Researcher: The surface in question is a mostly helical face of an HPr family phosphocarrier protein from Eubacteriales, covered by an antibody Fv.

The target sequence is MKEYTYQVKNELGMHARPAGMFVKLAKQSQSVIEIQKGDKKVNVSRLLAVMGMGIRQGDTITLTVDGPDEEQVFPEVQKVCDEIL

The starting binder is VH: QVQLQQSGPGLVKPSQTLSLTCGISGDSITSSFVDWNWLRQSPSRGLEWLGRTNVGDYGQNDYAVSMKSRITINPDTSRNQFSLQLNSVTPEDTAVYYCARDDMDTEDTDGDGLDVWGRGTLVTVSS VL: QSVLTQPPSASGTPGQRVTISCSGSSSNIFIISVNWYQQVPGKPPKLLIYYSKKRPSGVSDRFSGSKSGTSASLAISGLQSEDEADYYCEAEVLKLNAAVFGGGTKLTVL

Predicted structure:
Amino acid sequence: MKEYTYQVKNELGMHARPAGMFVKLAKQSQSVIEIQKGDKKVNVSRLLAVMGMGIRQGDTITLTVDGPDEEQVFPEVQKVCDEIL
Amino acid sequence: QVQLQQSGPGLVKPSQTLSLTCGISGDSITSSFVDWNWLRQSPSRGLEWLGRTNVGDYGQNDYAVSMKSRITINPDTSRNQFSLQLNSVTPEDTAVYYCARDDMDTEDTDGDGLDVWGRGTLVTVSS
Amino acid sequence: QSVLTQPPSASGTPGQRVTISCSGSSSNIFIISVNWYQQVPGKPPKLLIYYSKKRPSGVSDRFSGSKSGTSASLAISGLQSEDEADYYCEAEVLKLNAAVFGGGTKLTVL
């Protein structure tokens, strides 16, 4: 299992575009990708659930990747966070 | 089913504004998880993405860096269409212009990319 | 000039398999999700492959896509004369919220 803690920089937070990029990763992965904010934990394949988490600029979130291809998937999760979130 | 109908003048003089319109049938410009795009194509530059508008979700436009100073994309929800305006054109802006739909994937759908295209509009910039 | 690099041309004979490469020159390219388009002269581009490997409904299974590292590939098996067209790859530049296209590959069927 790989874990990445990130402070959101995007002014719009977790809107449809970054959420959609995580859905693309989940659909091409054999690993489970989850996002956590406080007590809320959601599988990123669930687009509407992710957008409903209320993730805003400045929030701290944790991404986890757990599965057989986690070594290939985890850098891409970090990239989505670092570059558009 | 979904169709895009382009309209606008095919000849524009240098330094003027290029204006094109893309009408949408079989879908709504306000649909969630859909981006509405403008592109162009010329023999010298190939296929170029110009920008997009998203109305149904985050209400923002994104523009190619090279175009940001001259481009505006305007959605018109009452007419179910979106327009392209490109200011201060030069002969280098001569191209075939396309509008296209990008339908984003959701947990209940399977699809991505520019899946519906207009027929194209040749715009010549010349005196 | 494009941040996605494709060979300018490719060729094959009927029945052969041809591959077309697409390489990202910048770390900002989201190469994991590459789309491919076919353009027959006089027509708009047509979506051929999305998510680097998936086909839309109505696209022949002779077309397939793959990815490896910073590259994507389109393969056409059982080459036919109607496959003669231009092929473009496309990806997102995440940091810029922008799409980018490769320079295109002209496929000739000999």

What does that face offer?

Modeller: It has basic side chains at R17, K24 and K27, and hydrophobic patches around L47 and L48 and around M21, V80 and I84. Every structure and outcome here is computed, not measured. Binder residues carry HC or LC, for heavy or light chain, and all others belong to the target. Numbering runs sequentially along each chain. Each step is built on the reference, the best design so far, and compared with it.

Researcher: Could HC R52E, LC S27N and LC Y51H give the binder a tighter hold?

Modeller: No, a far looser predicted hold. LC Y51 lies against K24, K27 and Q28 in the reference, and histidine offers less surface. HC R52E looks helpful because it removes a positive charge near R17, but the variant has no reliable placement to show which substitution hurts.

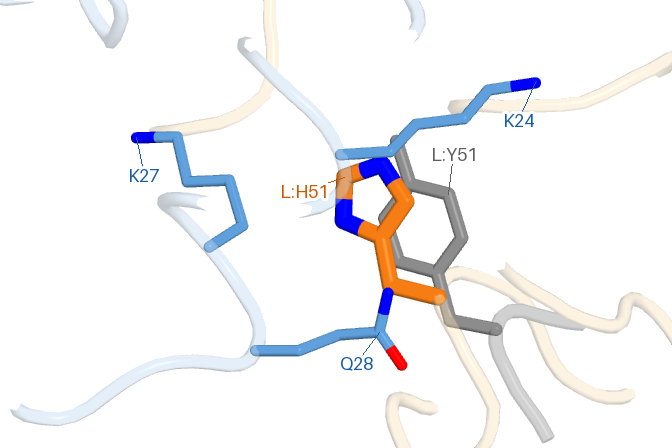
LC Y51H beside target K24, K27 and Q28, with the old side chain gray, the new one orange and target residues blue. Each close-up shows one of several predicted models, with close polar atoms joined by dashes; only those that persist from model to model count as bonds in the text.

Researcher: Do HC D57E, HC T109V and HC D112R reduce binding?

Modeller: Yes, predicted binding falls sharply. HC D57 sits against A16, HC T109 hydrogen-bonds to K27 through backbone, and HC D112 forms a salt bridge with K24. Arginine there plausibly turns attraction into repulsion, though the new arrangement is too uncertain to confirm it.

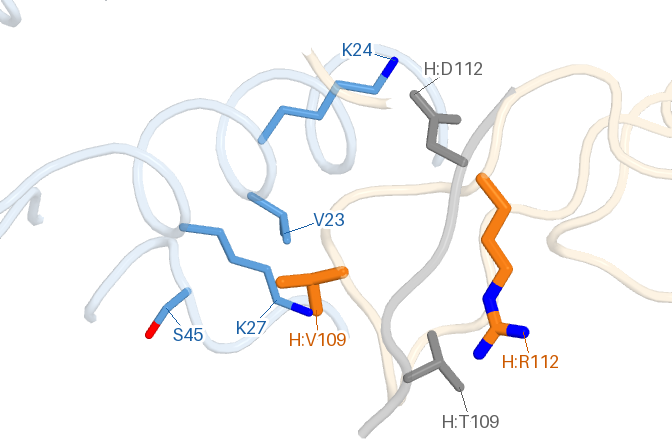
HC T109V and HC D112R, laid onto the reference pose, near target V23, K24 and K27.

Researcher: True or false: with HC T109P, LC F30V and LC E92R, the binder no longer binds as well as the reference.

Modeller: True, it is predicted to bind far less well, with no dependable pose. LC E92 pairs with R17 and touches M21, so reversing its charge is a likely cause. Proline may also distort CDR-H3, while LC F30 has only slight contact to lose.

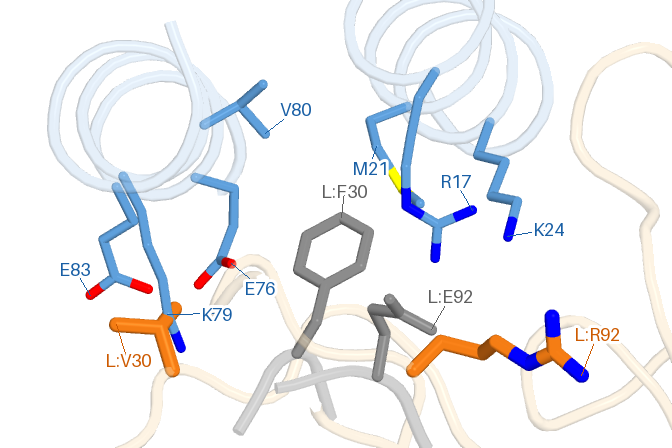
LC F30V and LC E92R, laid onto the reference pose, near target R17, M21, E76 and K79.

Researcher: Could HC Y58L, HC D112T and LC S33K tighten the hold?

Modeller: No, the modelled hold is much looser, and the binder sits differently. HC residue 58 moves from H15 and R17 to G20, M21 and K24, and HC T112 loses the K24 salt bridge. LC K33 hydrogen-bonds to the backbone of A26 and S29, but the new contacts apparently fail to compensate.

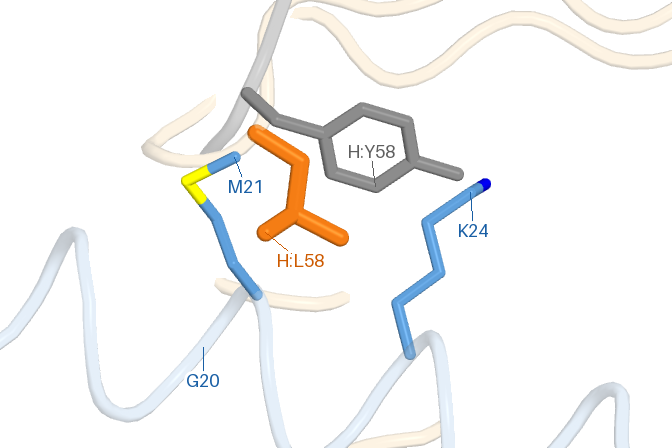
HC Y58L near target G20, M21 and K24, with the old binder laid onto the new pose.

Researcher: Do HC E107Q, LC F30E and LC Y51Q weaken binding?

Modeller: Yes, greatly, in the prediction. HC E107 loses its charge beside R46, LC F30E puts an acid near E76, and the LC Y51 ring disappears. Any could matter, and no trustworthy pose emerges to separate them.

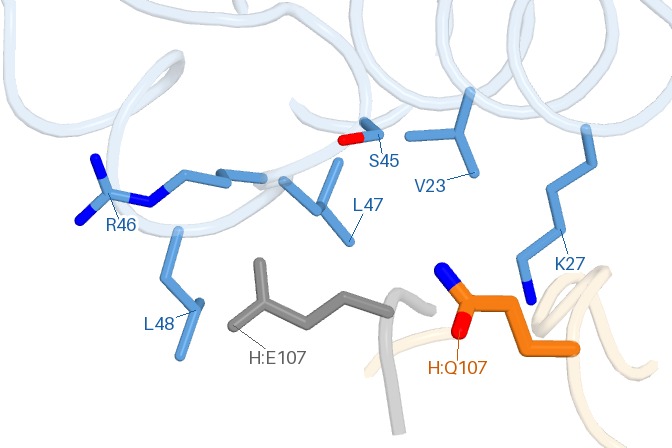
HC E107Q, laid onto the reference pose, near target S45, R46 and L47.

Researcher: True or false: LC I32V with LC V93I binds less well than the reference.

Modeller: False; it is predicted to bind better and becomes the reference. LC I32 touches L25 and E76, whereas valine nestles against L25 and Q28. Both it and LC Y51 gain backbone hydrogen bonds to Q28, so the smaller side chain may let the light chain settle closer. Neither residue at LC 93 makes lasting contact, though an indirect contribution remains possible.

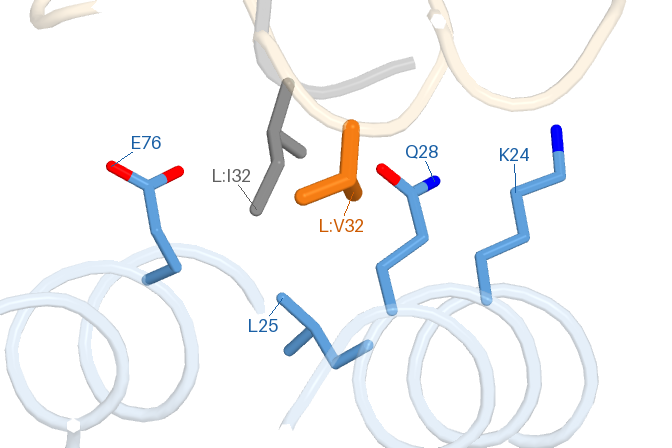
LC I32V among target K24, L25, Q28 and E76.

Researcher: Could HC Q60R, LC S27L and LC N28D give a tighter hold?

Modeller: Yes, the predicted hold is tighter, and all three carry forward. HC residue 60 shifts from L12 to R17, despite the like charges, and both light-chain positions lose a faint contact with K79. LC F30 now rests on E76 and K79, while HC T106 and HC T109 lose backbone bonds to K27. The gain may come from this overall adjustment.

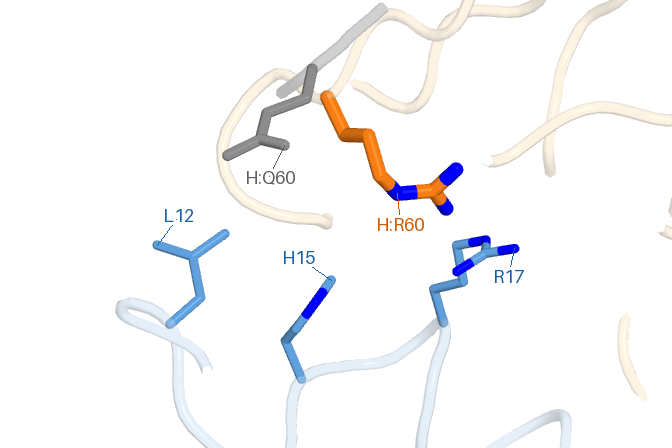
HC Q60R near target L12, H15 and R17.

Researcher: Do HC T106Y and LC I93W reduce binding?

Modeller: No, predicted binding holds about level, and the reference stays. Tyrosine firms up a glancing contact with L47, while tryptophan loses a marginal one with R17. Both positions seem to accept bulk without a net benefit.

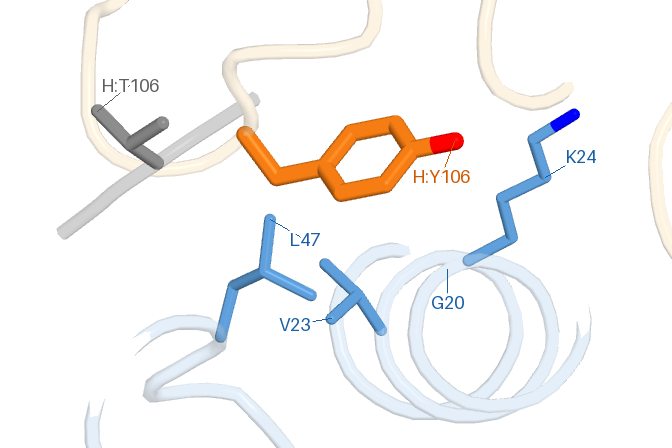
HC T106Y near target V23, K24 and L47.

Researcher: True or false: HC D57Y, HC R60Y and LC Y51H leave the binder worse off.

Modeller: True, its predicted binding is far worse, and its placement unresolved. In the reference, HC D57 hydrogen-bonds to H15 and the backbone of A16 and R17. An aspartate suits the exposed amides at a helix start, and tyrosine is unlikely to replace it. The contacts of HC R60 and LC Y51 are also at stake.

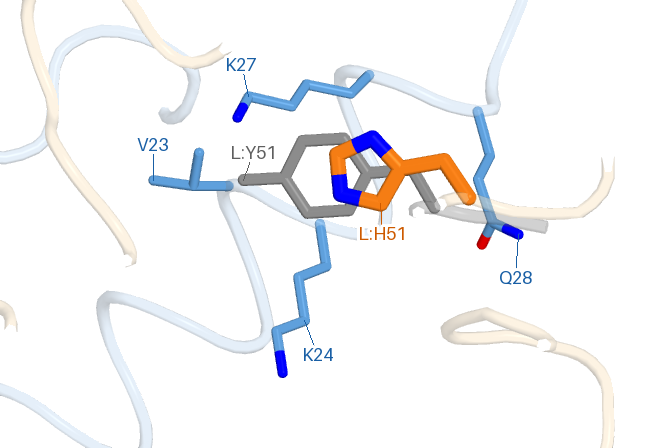
LC Y51H near target V23, K24, K27 and Q28.

Researcher: Could HC R52Y with LC Y51H tighten the hold?

Modeller: No, the computed hold is far looser, again without a credible pose. Removing the charge near R17 does not rescue a design that also shrinks the ring against K24 and K27. LC Y51H is a recurring suspect, but it has not appeared alone.

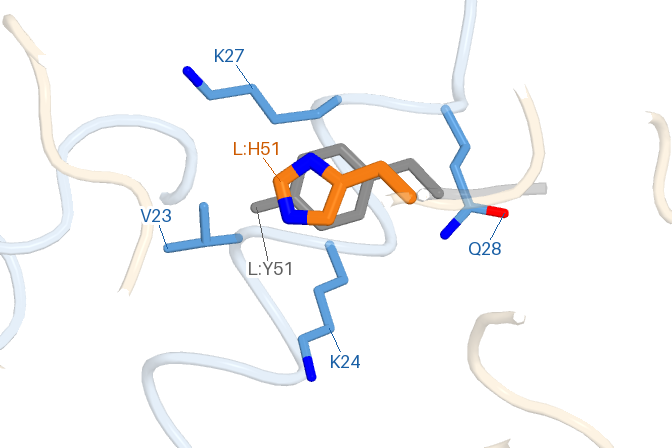
LC Y51H beside target K24, K27 and Q28.

Researcher: Do LC F30N and LC I31Q reduce binding?

Modeller: Yes, the prediction drops steeply and gives no settled pose. LC F30 covers E76, K79 and V80 in the reference, while LC I31 just grazes E76. Two polar amides probably cannot replace that hydrophobic cover.

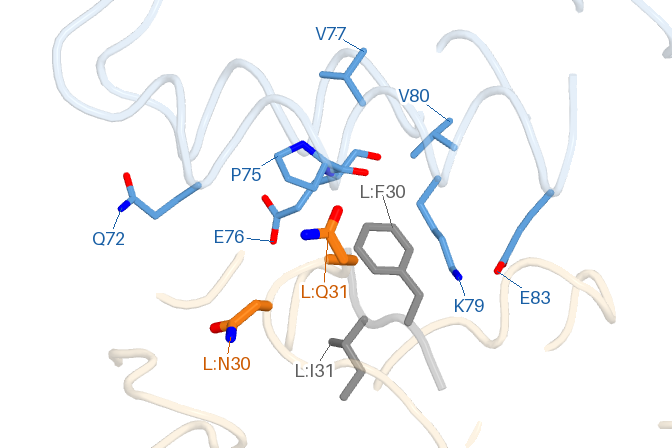
LC F30N and LC I31Q, laid onto the reference pose, near target E76, K79 and V80.

Researcher: True or false: with HC R52Q and LC K54Q, the binder falls short of the reference.

Modeller: True, it is predicted to bind far less well. The substitutions remove positive charges near R17 and K27, which ought to help, yet HC D57 and HC M104 both lose their packing against A16. HC R52 may support the surrounding loops, though the contacts do not establish that.

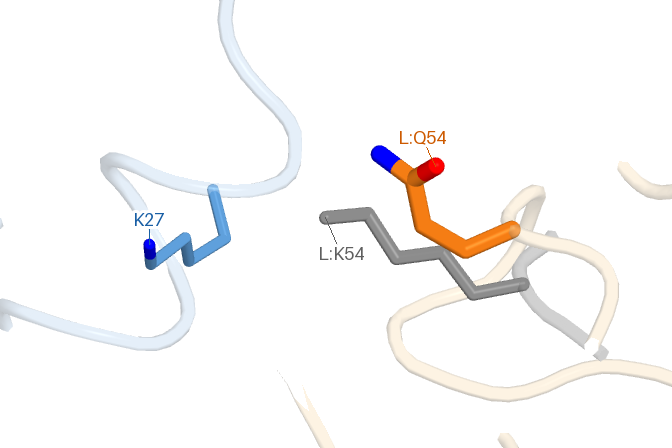
LC K54Q beside target K27.

Researcher: Could HC S32A, HC G111I and LC L27S give a tighter hold?

Modeller: Yes, a tighter predicted hold, so this becomes the reference, with serine restored at LC 27. The contacts do not explain it. HC residue 32 only brushes A16 before and after, the other two make no steady contact, and HC M104 loses its packing against A16. A change in loop shape is one possibility.

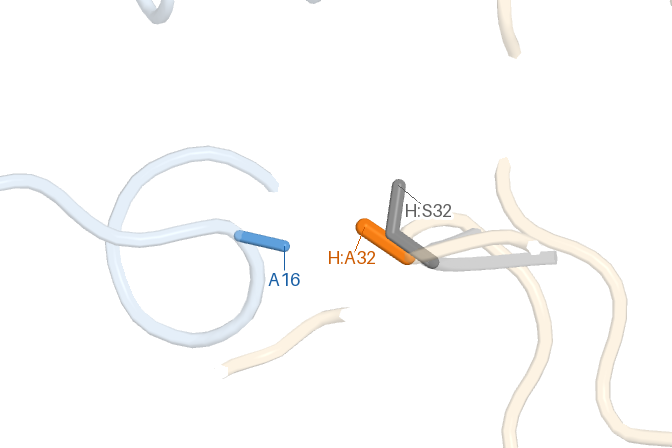
HC S32A beside target A16.

Researcher: Do HC A32R and HC Y58V reduce binding?

Modeller: No, modelled binding stays similar, and the reference is kept. Valine touches L12 and H15 as tyrosine does, so the ring seems dispensable, and arginine merely skims A16 and M51. HC D35 gains a salt bridge with R17, perhaps offsetting the bond HC D57 loses to that residue's backbone.

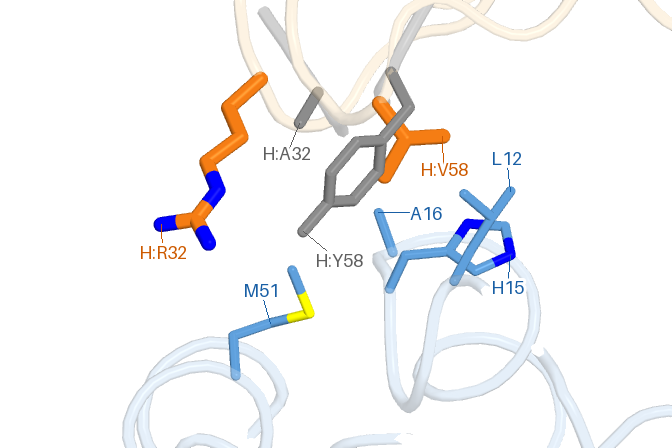
HC Y58V and HC A32R near target L12, H15, A16 and M51.

Researcher: True or false: HC F33I, HC D105Y and LC Y51S make a weaker binder.

Modeller: True, it is predicted to bind less well. HC I33 keeps L47 but loses L48, and HC Y105 trades the K27 salt bridge for contact with L47. HC D112 switches from K24 to K27, while LC S51 hardly reaches either lysine. The cost may be shared among these losses.

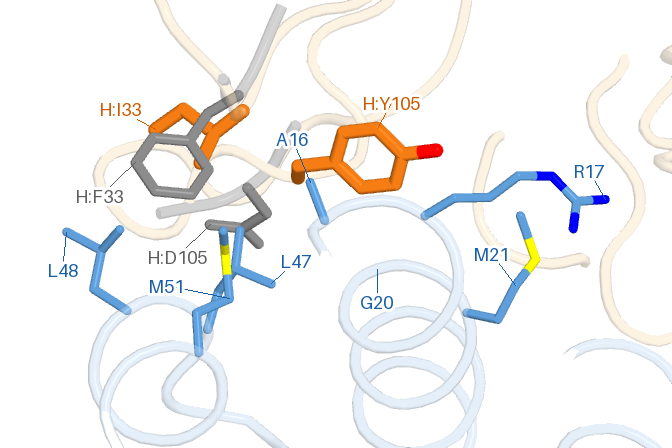
HC D105Y and HC F33I near target A16, L47, L48 and M51.

Researcher: Could LC Y51R and LC A98D tighten the hold?

Modeller: No, the predicted hold is looser. Arginine lies along K24, K27 and Q28 but brings positive charge close to K27, and LC K53 loses its bond to the Q28 backbone. LC D98 gives up a slight contact with R17 and forms no salt bridge. Repulsion may contribute, though the pair cannot be separated.

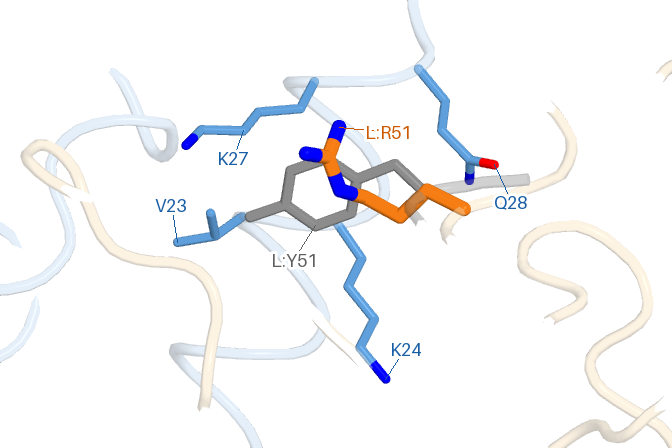
LC Y51R beside target K24, K27 and Q28.

Researcher: Which design comes out best?

Modeller: The one carrying HC S32A, HC Q60R, HC G111I, LC N28D, LC I32V and LC V93I. It is predicted to bind far better than the start, with a confidently modelled interface.

Its sequence is VH: QVQLQQSGPGLVKPSQTLSLTCGISGDSITSAFVDWNWLRQSPSRGLEWLGRTNVGDYGRNDYAVSMKSRITINPDTSRNQFSLQLNSVTPEDTAVYYCARDDMDTEDTDIDGLDVWGRGTLVTVSS VL: QSVLTQPPSASGTPGQRVTISCSGSSSDIFIVSVNWYQQVPGKPPKLLIYYSKKRPSGVSDRFSGSKSGTSASLAISGLQSEDEADYYCEAEILKLNAAVFGGGTKLTVL

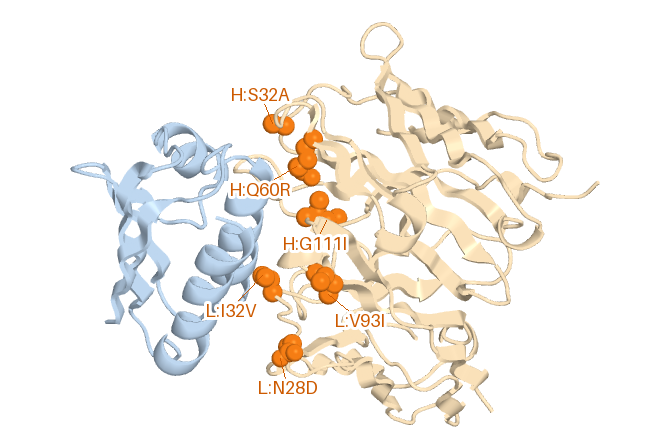
The final complex, with the target pale blue, the binder pale orange and side chains that differ from the start as orange spheres.

Researcher: What does this target want from a binder?

Modeller: The predictions favor acids facing its basic residues: LC E92 at R17, HC D112 at K24 and HC D105 at K27. They also favor HC D57 bonding at H15 to R17, LC N97 bonding to R17, and LC K67 pairing with E76.

Hydrophobic cover comes from HC F33 over L47 and L48, LC F30 along E76 to E83, and LC L94 against M21, V80 and I84. Around K24 to Q28, the preferred design has a compact valine at LC 32 and a tyrosine at LC 51, whose uncharged ring suits the lysine stems. HC 58 and HC 106 appear more tolerant.

The predictions argue against reversing the acids, making LC F30 polar, or replacing LC Y51 or HC R52, however awkward that arginine looks beside R17. Every variant replacing either of those two fares worse, but always alongside other substitutions, so their individual importance remains an inference.